# Nanobody variants against a Sphingobacteriaceae aldo/keto reductase

The target is an aldo/keto reductase from Sphingobacteriaceae: MLVGKAIKGRRDDAFISVKFGAIFHNGQWLGLDLRPIAIKNFINYSLTRLGIETIDLYQPCRMDGSVPVEDIVGTVADLVKEGKVRYLGVSEITAEQLRQANNTYPVSALEIGYSLADRQIETDLLPTAKELGISVVAFANTAEGLLTGDLKAPLPADGHLLHFSRFQGDNLVKNLEKVEILKQLATDKDATPTQLAIAWVNAQGDHIIAISEHEPPQTPARKHGRYEYPIFCR

The starting nanobody (VHH), numbered sequentially along its chain: QVQLVESGGGLVQPGRSLRLSCAASYYTIAYYEMAWYRQAPGKQRELVASIDPQGYYFYADSVKGRFTISRDNGKNTVYLQMNSLKPEDTAVYYCNVMMYGYWGQGTQVTVSS

Here is the predicted structure of the unmutated complex.
């Protein structure tokens, strides 16, 4: 039922990561609230709902400029001092925001999309994370399934993929041609294209860790001897 | 709050050009696919052009070869260069962040003699 019930009596065996700041009503995104007073409210709700006293990794799901980075990060730092949070993370921010955050309080992890097909962060964000000694947790390693080798033209007409330029018209055809090269390399290495795409991400630096991005397990699974129960922010 | 502000619309004669701008506040566009949509009176909103962070782009057939989408991440702005304008291009043009549904207020483009 609840994650809190699943880890009862096993808290030390679990690493709990929570993203905060997203406001939903009836499944609809309403926006972000990153005010210090809101963060303090969110943490207490999360701790109560999970039945725990401490979150291992606590991170704003976005930073939209509505609240200064230093105020957001400073509030999380206060929660660390109170024993409610162990580590600060950040997600989907710029290199400038990452420096601002880390200068205020040490950032332990940066979550960001990264793949063979989505390499835009290599110009500034990844070098900045490396310079600052920040671990990168890379998601979307198959570029919305492109790099699985399983997509075929034409895509389902009512599918969400057709909203993205990489999957439209001639772009899809050319991308599938590039994926044929990946499929051949994977075959040569006795691997799947997905395995090769993930391995490529992990190979880009010792500070970069690929995570599964699209398919949560059908049942909870132990990863590296721990149960992983992320609380998402869309 | 994330805010997308379109500008550059106006009234022009057929065959002329306009450049639309979409400035984002409180949100970086560097990591997201951006799009221009348009809606003519009595019609549904339609995709005009899109550009992703890798530089992949798409154009509707009705504008291909005449319109160019671009982005300037340093200014946090997306552009639509609209050349050889036709009366059929008359619409309100909207900027959008794909996936997350952030929309601007729109800018009117009117092409008439």
């Amino acid at each position: 039922m609840l994650v809190g019930k699943a880890i009862k009596g096993r808290r030390d065996d679990a690493f709990i990561s929570v993203k905060f700041g997203a406001i939903f009503h009836n499944g609809q995104w309403l926006g972000l609230d990153l005010r210090p007073i809101a963060i303090k409210n969110f943490i207490n709700y999360s701790l109560t709902r999970l039945g725990i006293e401490t979150i291992d990794l606590y991170q704003p799901c976005r930073m939209d400029g509505s609240v200064p980075v230093e105020d957001i990060v400073g509030t999380v730092a206060d929660l660390v001092k109170e024993g409610k949070v162990r580590y600060l993370g950040v997600s989907e921010i710029t290199a400038e925001q990452l420096r601002q955050a880390n200068n205020t309080y040490p950032v332990s992890a940066l979550e960001i999309g990264y793949s063979l097909a989505d390499r835009q962060i290599e110009t500034d964000l990844l070098p900045t994370a490396k310079e600052l000694g920040i671990s990168v947790v890379a998601f979307a390693n198959t570029a919305e399934g492109l790099l699985t080798g399983d997509l075929k033209a034409p895509l389902p007409a009512d599918g969400h993929l057709l909203h993205f330029s990489r999957f439209q018209g001639d772009n899809l055809v050319k991308n599938l041609e590039k994926v044929e090269i990946l499929k051949q390399l994977a075959t040569d290495k006795d691997a799947t294209p997905t395995q090769l795409a993930i391995a490529w991400v992990n190979a880009q630096g010792d500070h970069i860790i690929a995570i599964s991005e699209h398919e949560p397990p059908q049942t909870p699974a132990r990863k590296h001897g721990r149960y992983e129960y992320p609380i998402f922010c869309r | 709050q994330v805010q997308l502000v379109e500008s550059g619309g106006g009234l022009v004669q057929p065959g002329r050009s306009l450049r639309l701008s979409c400035a984002a506040s409180y949100y970086t566009i560097a990591y997201y696919e951006m799009a221009w949509y348009r809606q003519a009176p009595g019609k549904q909103r339609e995709l005009v052009a899109s550009i992703d962070p890798q530089g992949y782009y798409f154009y509707a057939d009705s504008v291909k070869g005449r319109f160019t989408i671009s982005r300037d991440n340093g200014k946090n702005t997306v552009y639509l260069q609209m050349n050889s304008l036709k009366p059929e291009d008359t619409a309100v043009y909207y900027c959008n962040v794909m996936m997350y549904g952030y929309w601007g207020q729109g800018t009117q483009v009117t092409v008439s003699s």

All structures and changes in binding described here are computed predictions, not laboratory measurements.

Round 1. Compared with the parent sequence (the best design so far, initially the starting nanobody), the binder carrying E33->K and M99->V shows a predicted loss of affinity. In the parent, E33 of CDR1 lies against target F164 and S165 and hydrogen bonds to both the backbone and side chain of S165, while M99 of CDR3 also touches F164. Lysine cannot accept hydrogen bonds as glutamate does, and valine has less reach than methionine. Either could matter, but the variant cannot be placed reliably on the target, and neither substitution is kept.

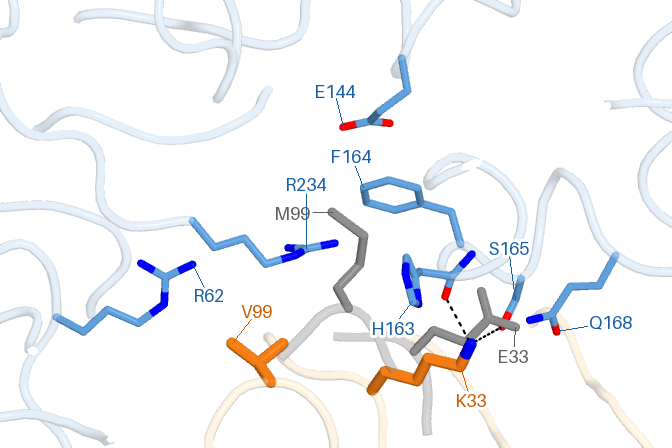
E33->K and M99->V near target H163, F164 and S165, with old side chains in gray, new ones in orange and target residues in blue. Only one of the repeated predictions is pictured each time, with dashes for its possible hydrogen bonds; some don't hold up in repeat predictions, and the text doesn't count them.

Round 2. For the variant with E33->I and D52->W, we'd expect weaker binding than the parent's. Isoleucine has no polar group to maintain the hydrogen bonds to target S165. In CDR2, D52 only grazes target S165 and R166, and a tryptophan might crowd them. The variant's binding mode is uncertain, so both explanations are inferences, and the parent stays.

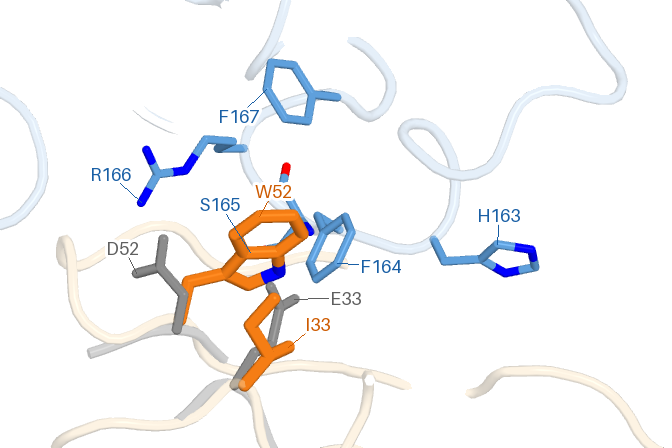
E33->I and D52->W laid onto the parent's pose, beside target F164, S165 and R166.

Round 3. With Y31->E alone, modelled binding drops. Y31 of CDR1 rests on Q120, I121 and L125, a helical part of the target. No dependable pose emerges for the variant, but trading an aromatic ring for a charge beside two aliphatic side chains probably costs hydrophobic packing. The tyrosine is retained.

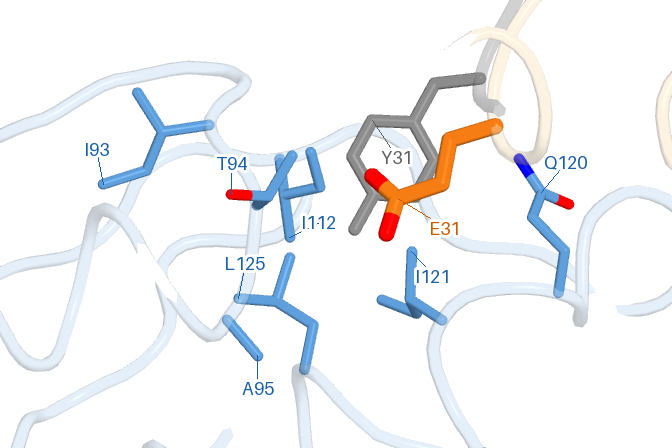
Y31->E with target Q120, I121 and L125.

Round 4. Set against the parent sequence, the variant with Y31->R and Q54->M is predicted to be a weaker binder. Arginine brings a charge to the tyrosine's largely nonpolar site. Q54 of CDR2 sits against target A117 and D118 and hydrogen bonds to Q120 and the backbone of R119, bonds that methionine is poorly equipped to make. The variant's own contacts are unresolved, the two effects cannot be separated, and both substitutions are dropped.

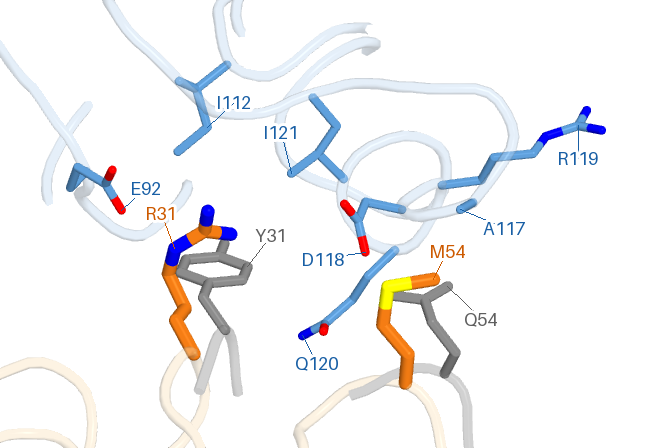
Y31->R and Q54->M along the target stretch from A117 to I121.

Round 5. In the computational screen, D52->F with Q54->F is predicted to weaken binding. These CDR2 positions face a mostly polar surface, with D52 near target S165 and R166 and Q54 bonded to target R119 and Q120. Phenyl rings add bulk and cannot replace those hydrogen bonds, which may account for the loss, although there is no trustworthy structure to confirm it. The parent is unchanged.

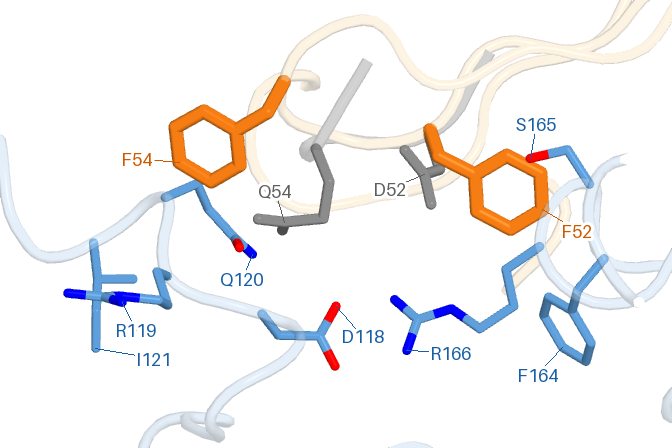
D52->F and Q54->F laid onto the parent's pose, near target R119, Q120, S165 and R166.

Round 6. Relative to the parent, the binder carrying P53->K and Y102->H shows lower computed affinity. P53 of CDR2 leans on target Q120, whereas Y102 of CDR3 only brushes target W29. Replacing a rigid proline with a long, flexible lysine could loosen both that contact and the loop around it. However, the variant's placement is unclear and the histidine may also contribute, so the cause stays open. Neither is carried forward.

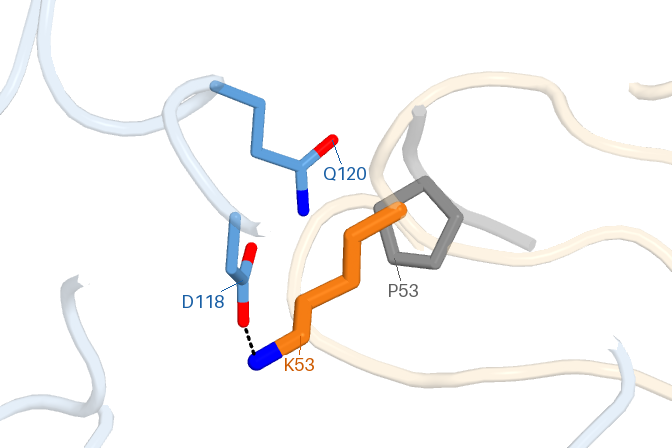
P53->K beside target D118 and Q120.

Round 7. For the Y100->T variant, we'd expect binding on par with the parent's. Y100 of CDR3 lies against target R62 and hydrogen bonds to it, while threonine gives up both interactions and merely skims target Y229 and I231. Elsewhere, binder Y56 gains a backbone hydrogen bond to target S165. Either the tyrosine contributes little or the new bond offsets its loss. The parent stays.

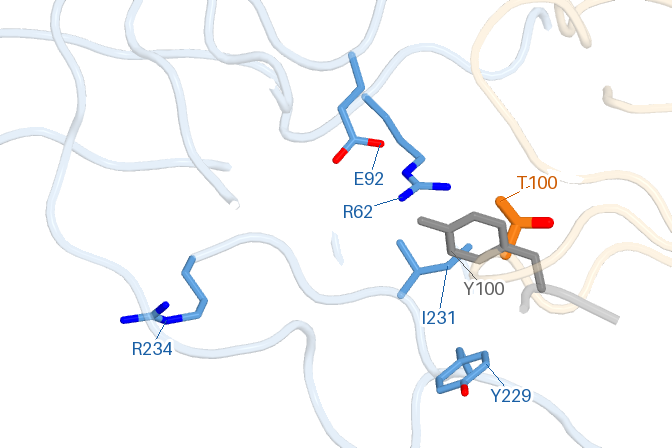
Y100->T with target R62, Y229 and I231.

Round 8. With S50->L, modelled binding rises. S50 of CDR2 hardly reaches target S165, but the larger leucine packs against it, and binder Y56 again gains a backbone hydrogen bond to that residue. The leucine probably fills space that serine leaves empty, adding nonpolar contact beside the existing hydrogen bonds. As the only substitution here, S50->L takes the credit, and it becomes part of the parent sequence.

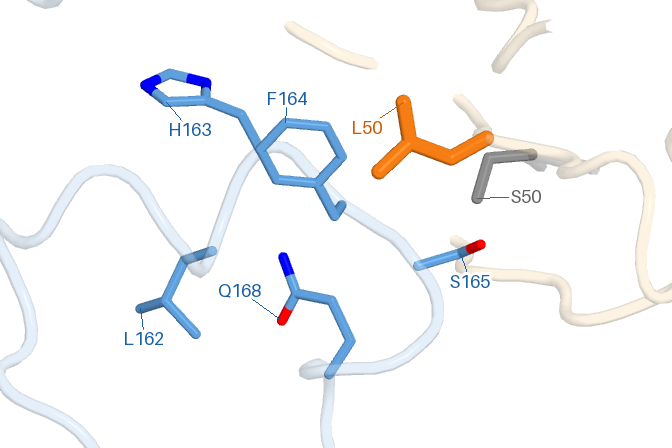
S50->L near target H163, F164 and S165.

Round 9. The F58->Q variant, set against the new parent, is predicted to be a much weaker binder. F58 of CDR2 rests on Q168 in a target loop, and without it the nanobody has no well-defined position on the target. A flat, rigid ring likely supplies a packing surface that flexible, polar glutamine cannot, though this contact alone hardly explains so large a loss. F58 stays.

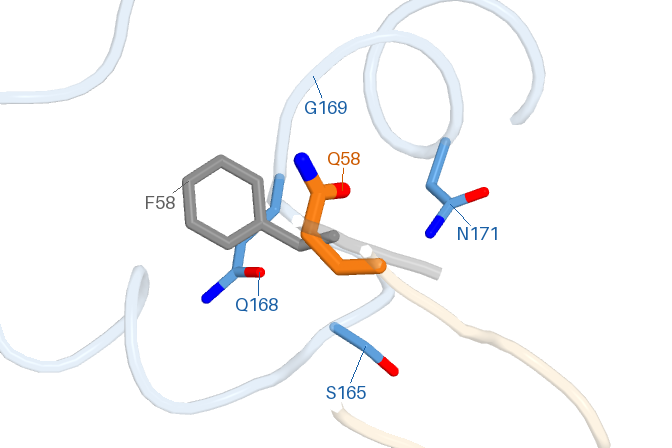
F58->Q with target S165, Q168, G169 and N171.

Round 10. In the screen, Y31->W with E33->T is predicted to weaken binding. In the current parent, Y31 touches target I121 and L125 and hydrogen bonds to D124. The tryptophan instead lies against target R62, E92 and I93, with a backbone hydrogen bond to R62. At binder position 33, the bonds to target S165 give way to one with the backbone of target H163. The whole nanobody shifts: its T28 and F58 gain contact with target D64 and G169 respectively, and its D52 bonds to S165, while its P53 leaves Q120 and its Y56 leaves S165. The new contacts apparently do not make up for the old, and neither substitution is kept.

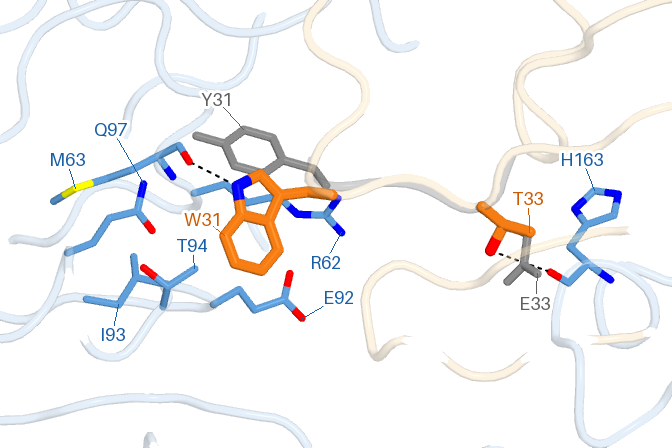
Y31->W and E33->T, with the old binder laid onto the new pose, near target R62, E92, I93 and H163.

Round 11. Compared with the parent sequence, the binder carrying Y100->E shows essentially no change in predicted affinity. The tyrosine's packing and hydrogen bond with target R62 disappear. Glutamate could in principle pair with that arginine, but in the model it makes only glancing contact with target F232. A negative charge at this position evidently does not guarantee a salt bridge, and the parent stands.

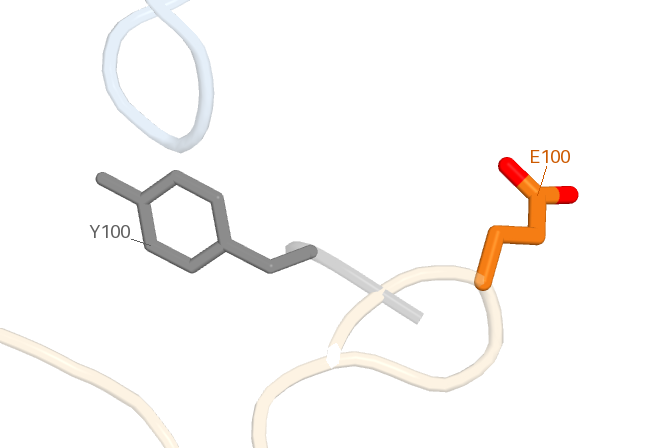
Y100->E, with the old binder laid onto the new pose and no target residue close enough to draw.

Round 12. For the Y31->N variant, we'd expect far weaker binding than the parent's. Asparagine can form hydrogen bonds, but it is probably too short and polar to cover target I121 and L125 while reaching D124 as tyrosine does. The variant yields no reliable complex and is set aside. Since asparagine is neutral, the earlier losses at this position seem to involve more than an unwelcome charge.

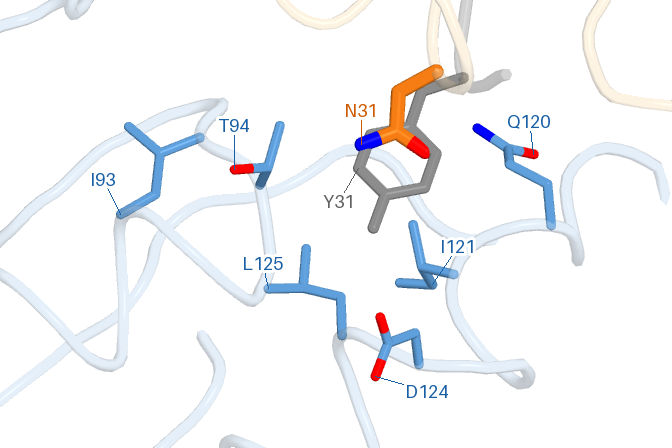
Y31->N beside target I121, D124 and L125.

Round 13. With Y32->E, modelled binding falls steeply. Y32 of CDR1 hydrogen bonds to target E92 in the starting design, though it only just touches that residue in the current parent. Repulsion between the two glutamates could contribute, as could loss of the ring, but the variant's geometry is too uncertain to tell. The substitution is discarded.

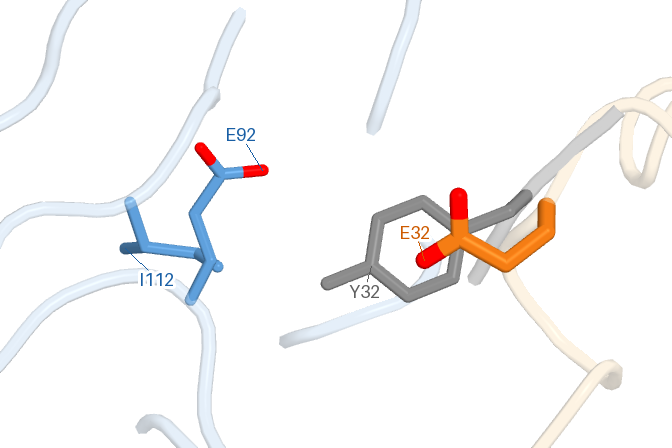
Y32->E laid onto the parent's pose, with target E92 and I112.

Round 14. Set against the parent, the Y32->M variant is predicted to be a far weaker binder, and it has no settled pose. Methionine is uncharged, so repulsion from target E92 cannot explain both results at this position. Nor does the parent's faint contact with E92 account for their size. The tyrosine may help hold the binder's loops in shape, and it is retained.

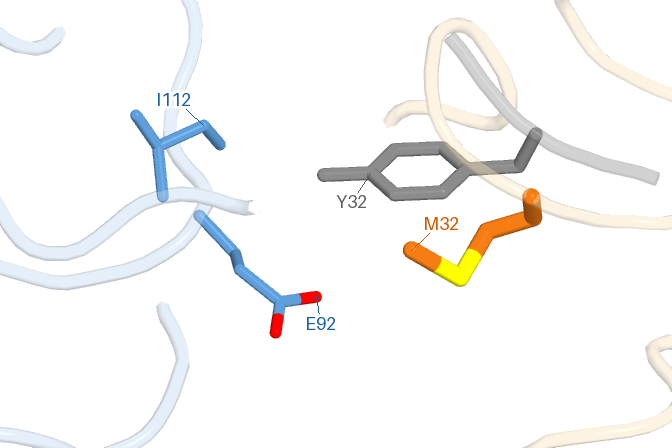
Y32->M near target E92 and I112.

Round 15. In the screen, Y31->N with G101->D is predicted to weaken binding greatly. The variant lacks the tyrosine that meets target I121, D124 and L125, and it adds a charge in CDR3 where glycine lightly touches target W29. Its new contacts cannot be assigned. Y31->N alone already gives a large loss, so this round says little about G101->D, and neither is kept.

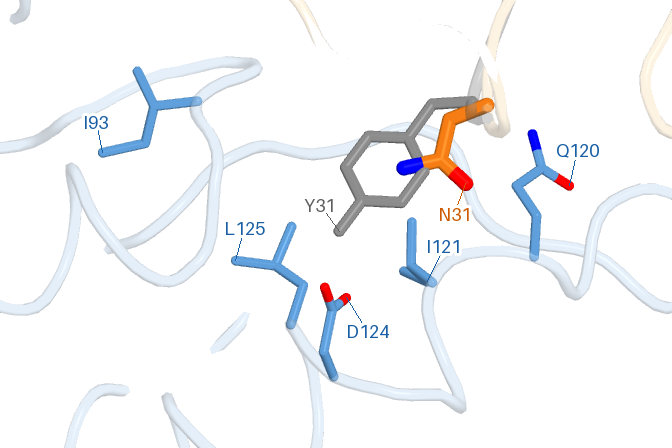
Y31->N laid onto the parent's pose, near target Q120, I121, D124 and L125.

Round 16. Compared with the parent sequence, the binder carrying Y100->D and G101->L shows a large gain in predicted affinity. Aspartate forms a salt bridge with target R62 in place of the tyrosine's hydrogen bond and packing. L101 makes no persistent target contact, whereas the glycine grazes W29. Elsewhere, binder L50 gains contact with target F164, and binder Y56 loses its backbone bond to target S165. The charge pair is a plausible source of the gain, but leucine may also help by restricting the flexibility of CDR3. Neither is tested alone, so the credit belongs to the pair, and both are carried forward.

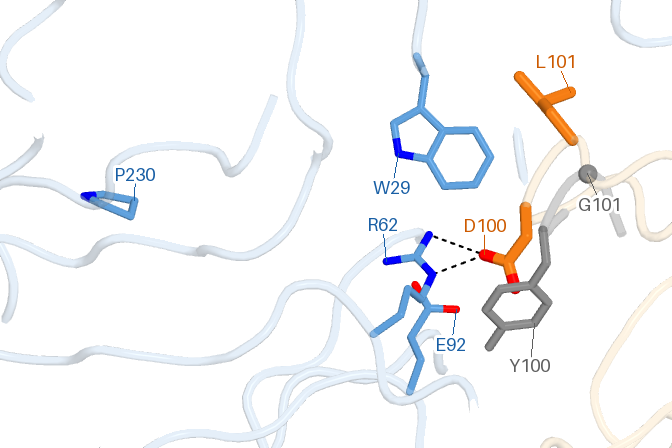
Y100->D and G101->L with target W29, R62 and E92.

The best design overall combines S50->L, Y100->D and G101->L: QVQLVESGGGLVQPGRSLRLSCAASYYTIAYYEMAWYRQAPGKQRELVALIDPQGYYFYADSVKGRFTISRDNGKNTVYLQMNSLKPEDTAVYYCNVMMDLYWGQGTQVTVSS

It is predicted to bind far better than the starting nanobody, and its interface is modelled with moderate confidence.

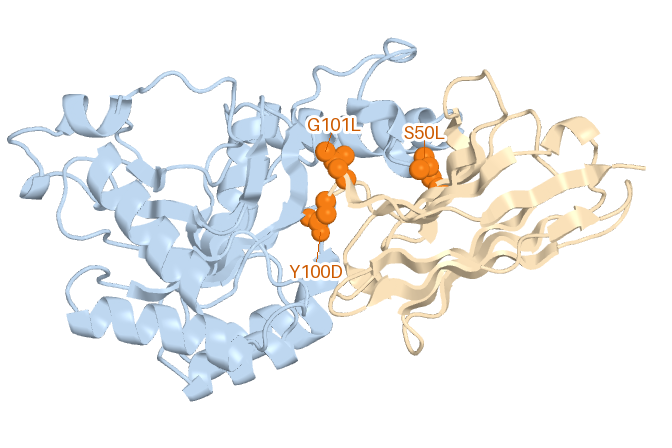
The whole final complex, with the target in pale blue, the binder in pale orange and the side chains that differ from the start as orange spheres.

In CDR1, the predictions favor tyrosine at 31 to cover target Q120, I121 and L125 and bond to D124, tyrosine at 32 facing target E92, and glutamate at 33 to accept hydrogen bonds from target S165. Single substitutions support both tyrosines, whereas E33 is only ever changed alongside another residue.

In CDR2, they favor leucine at 50, which in the final model lies across target H163, F164 and S165, and phenylalanine at 58 against target Q168. Binder P53 and Q54 meet target Q120 and appear worth preserving, though that evidence also comes from paired substitutions. Binder Y56 bonds to target N175 and K178, and framework residues V2 and Y37 engage target D64 and H163 respectively, but their importance is untested. In CDR3, position 100 tolerates several side chains, and the favored combination is aspartate there, paired with target R62, followed by leucine at 101.

The predictions argue most strongly against giving up the aromatic rings at binder positions 31, 32 and 58, even where the visible contact is slight. More tentatively, they disfavor removing the carboxylate at 33, placing bulky aromatics at 52 or making 54 nonpolar.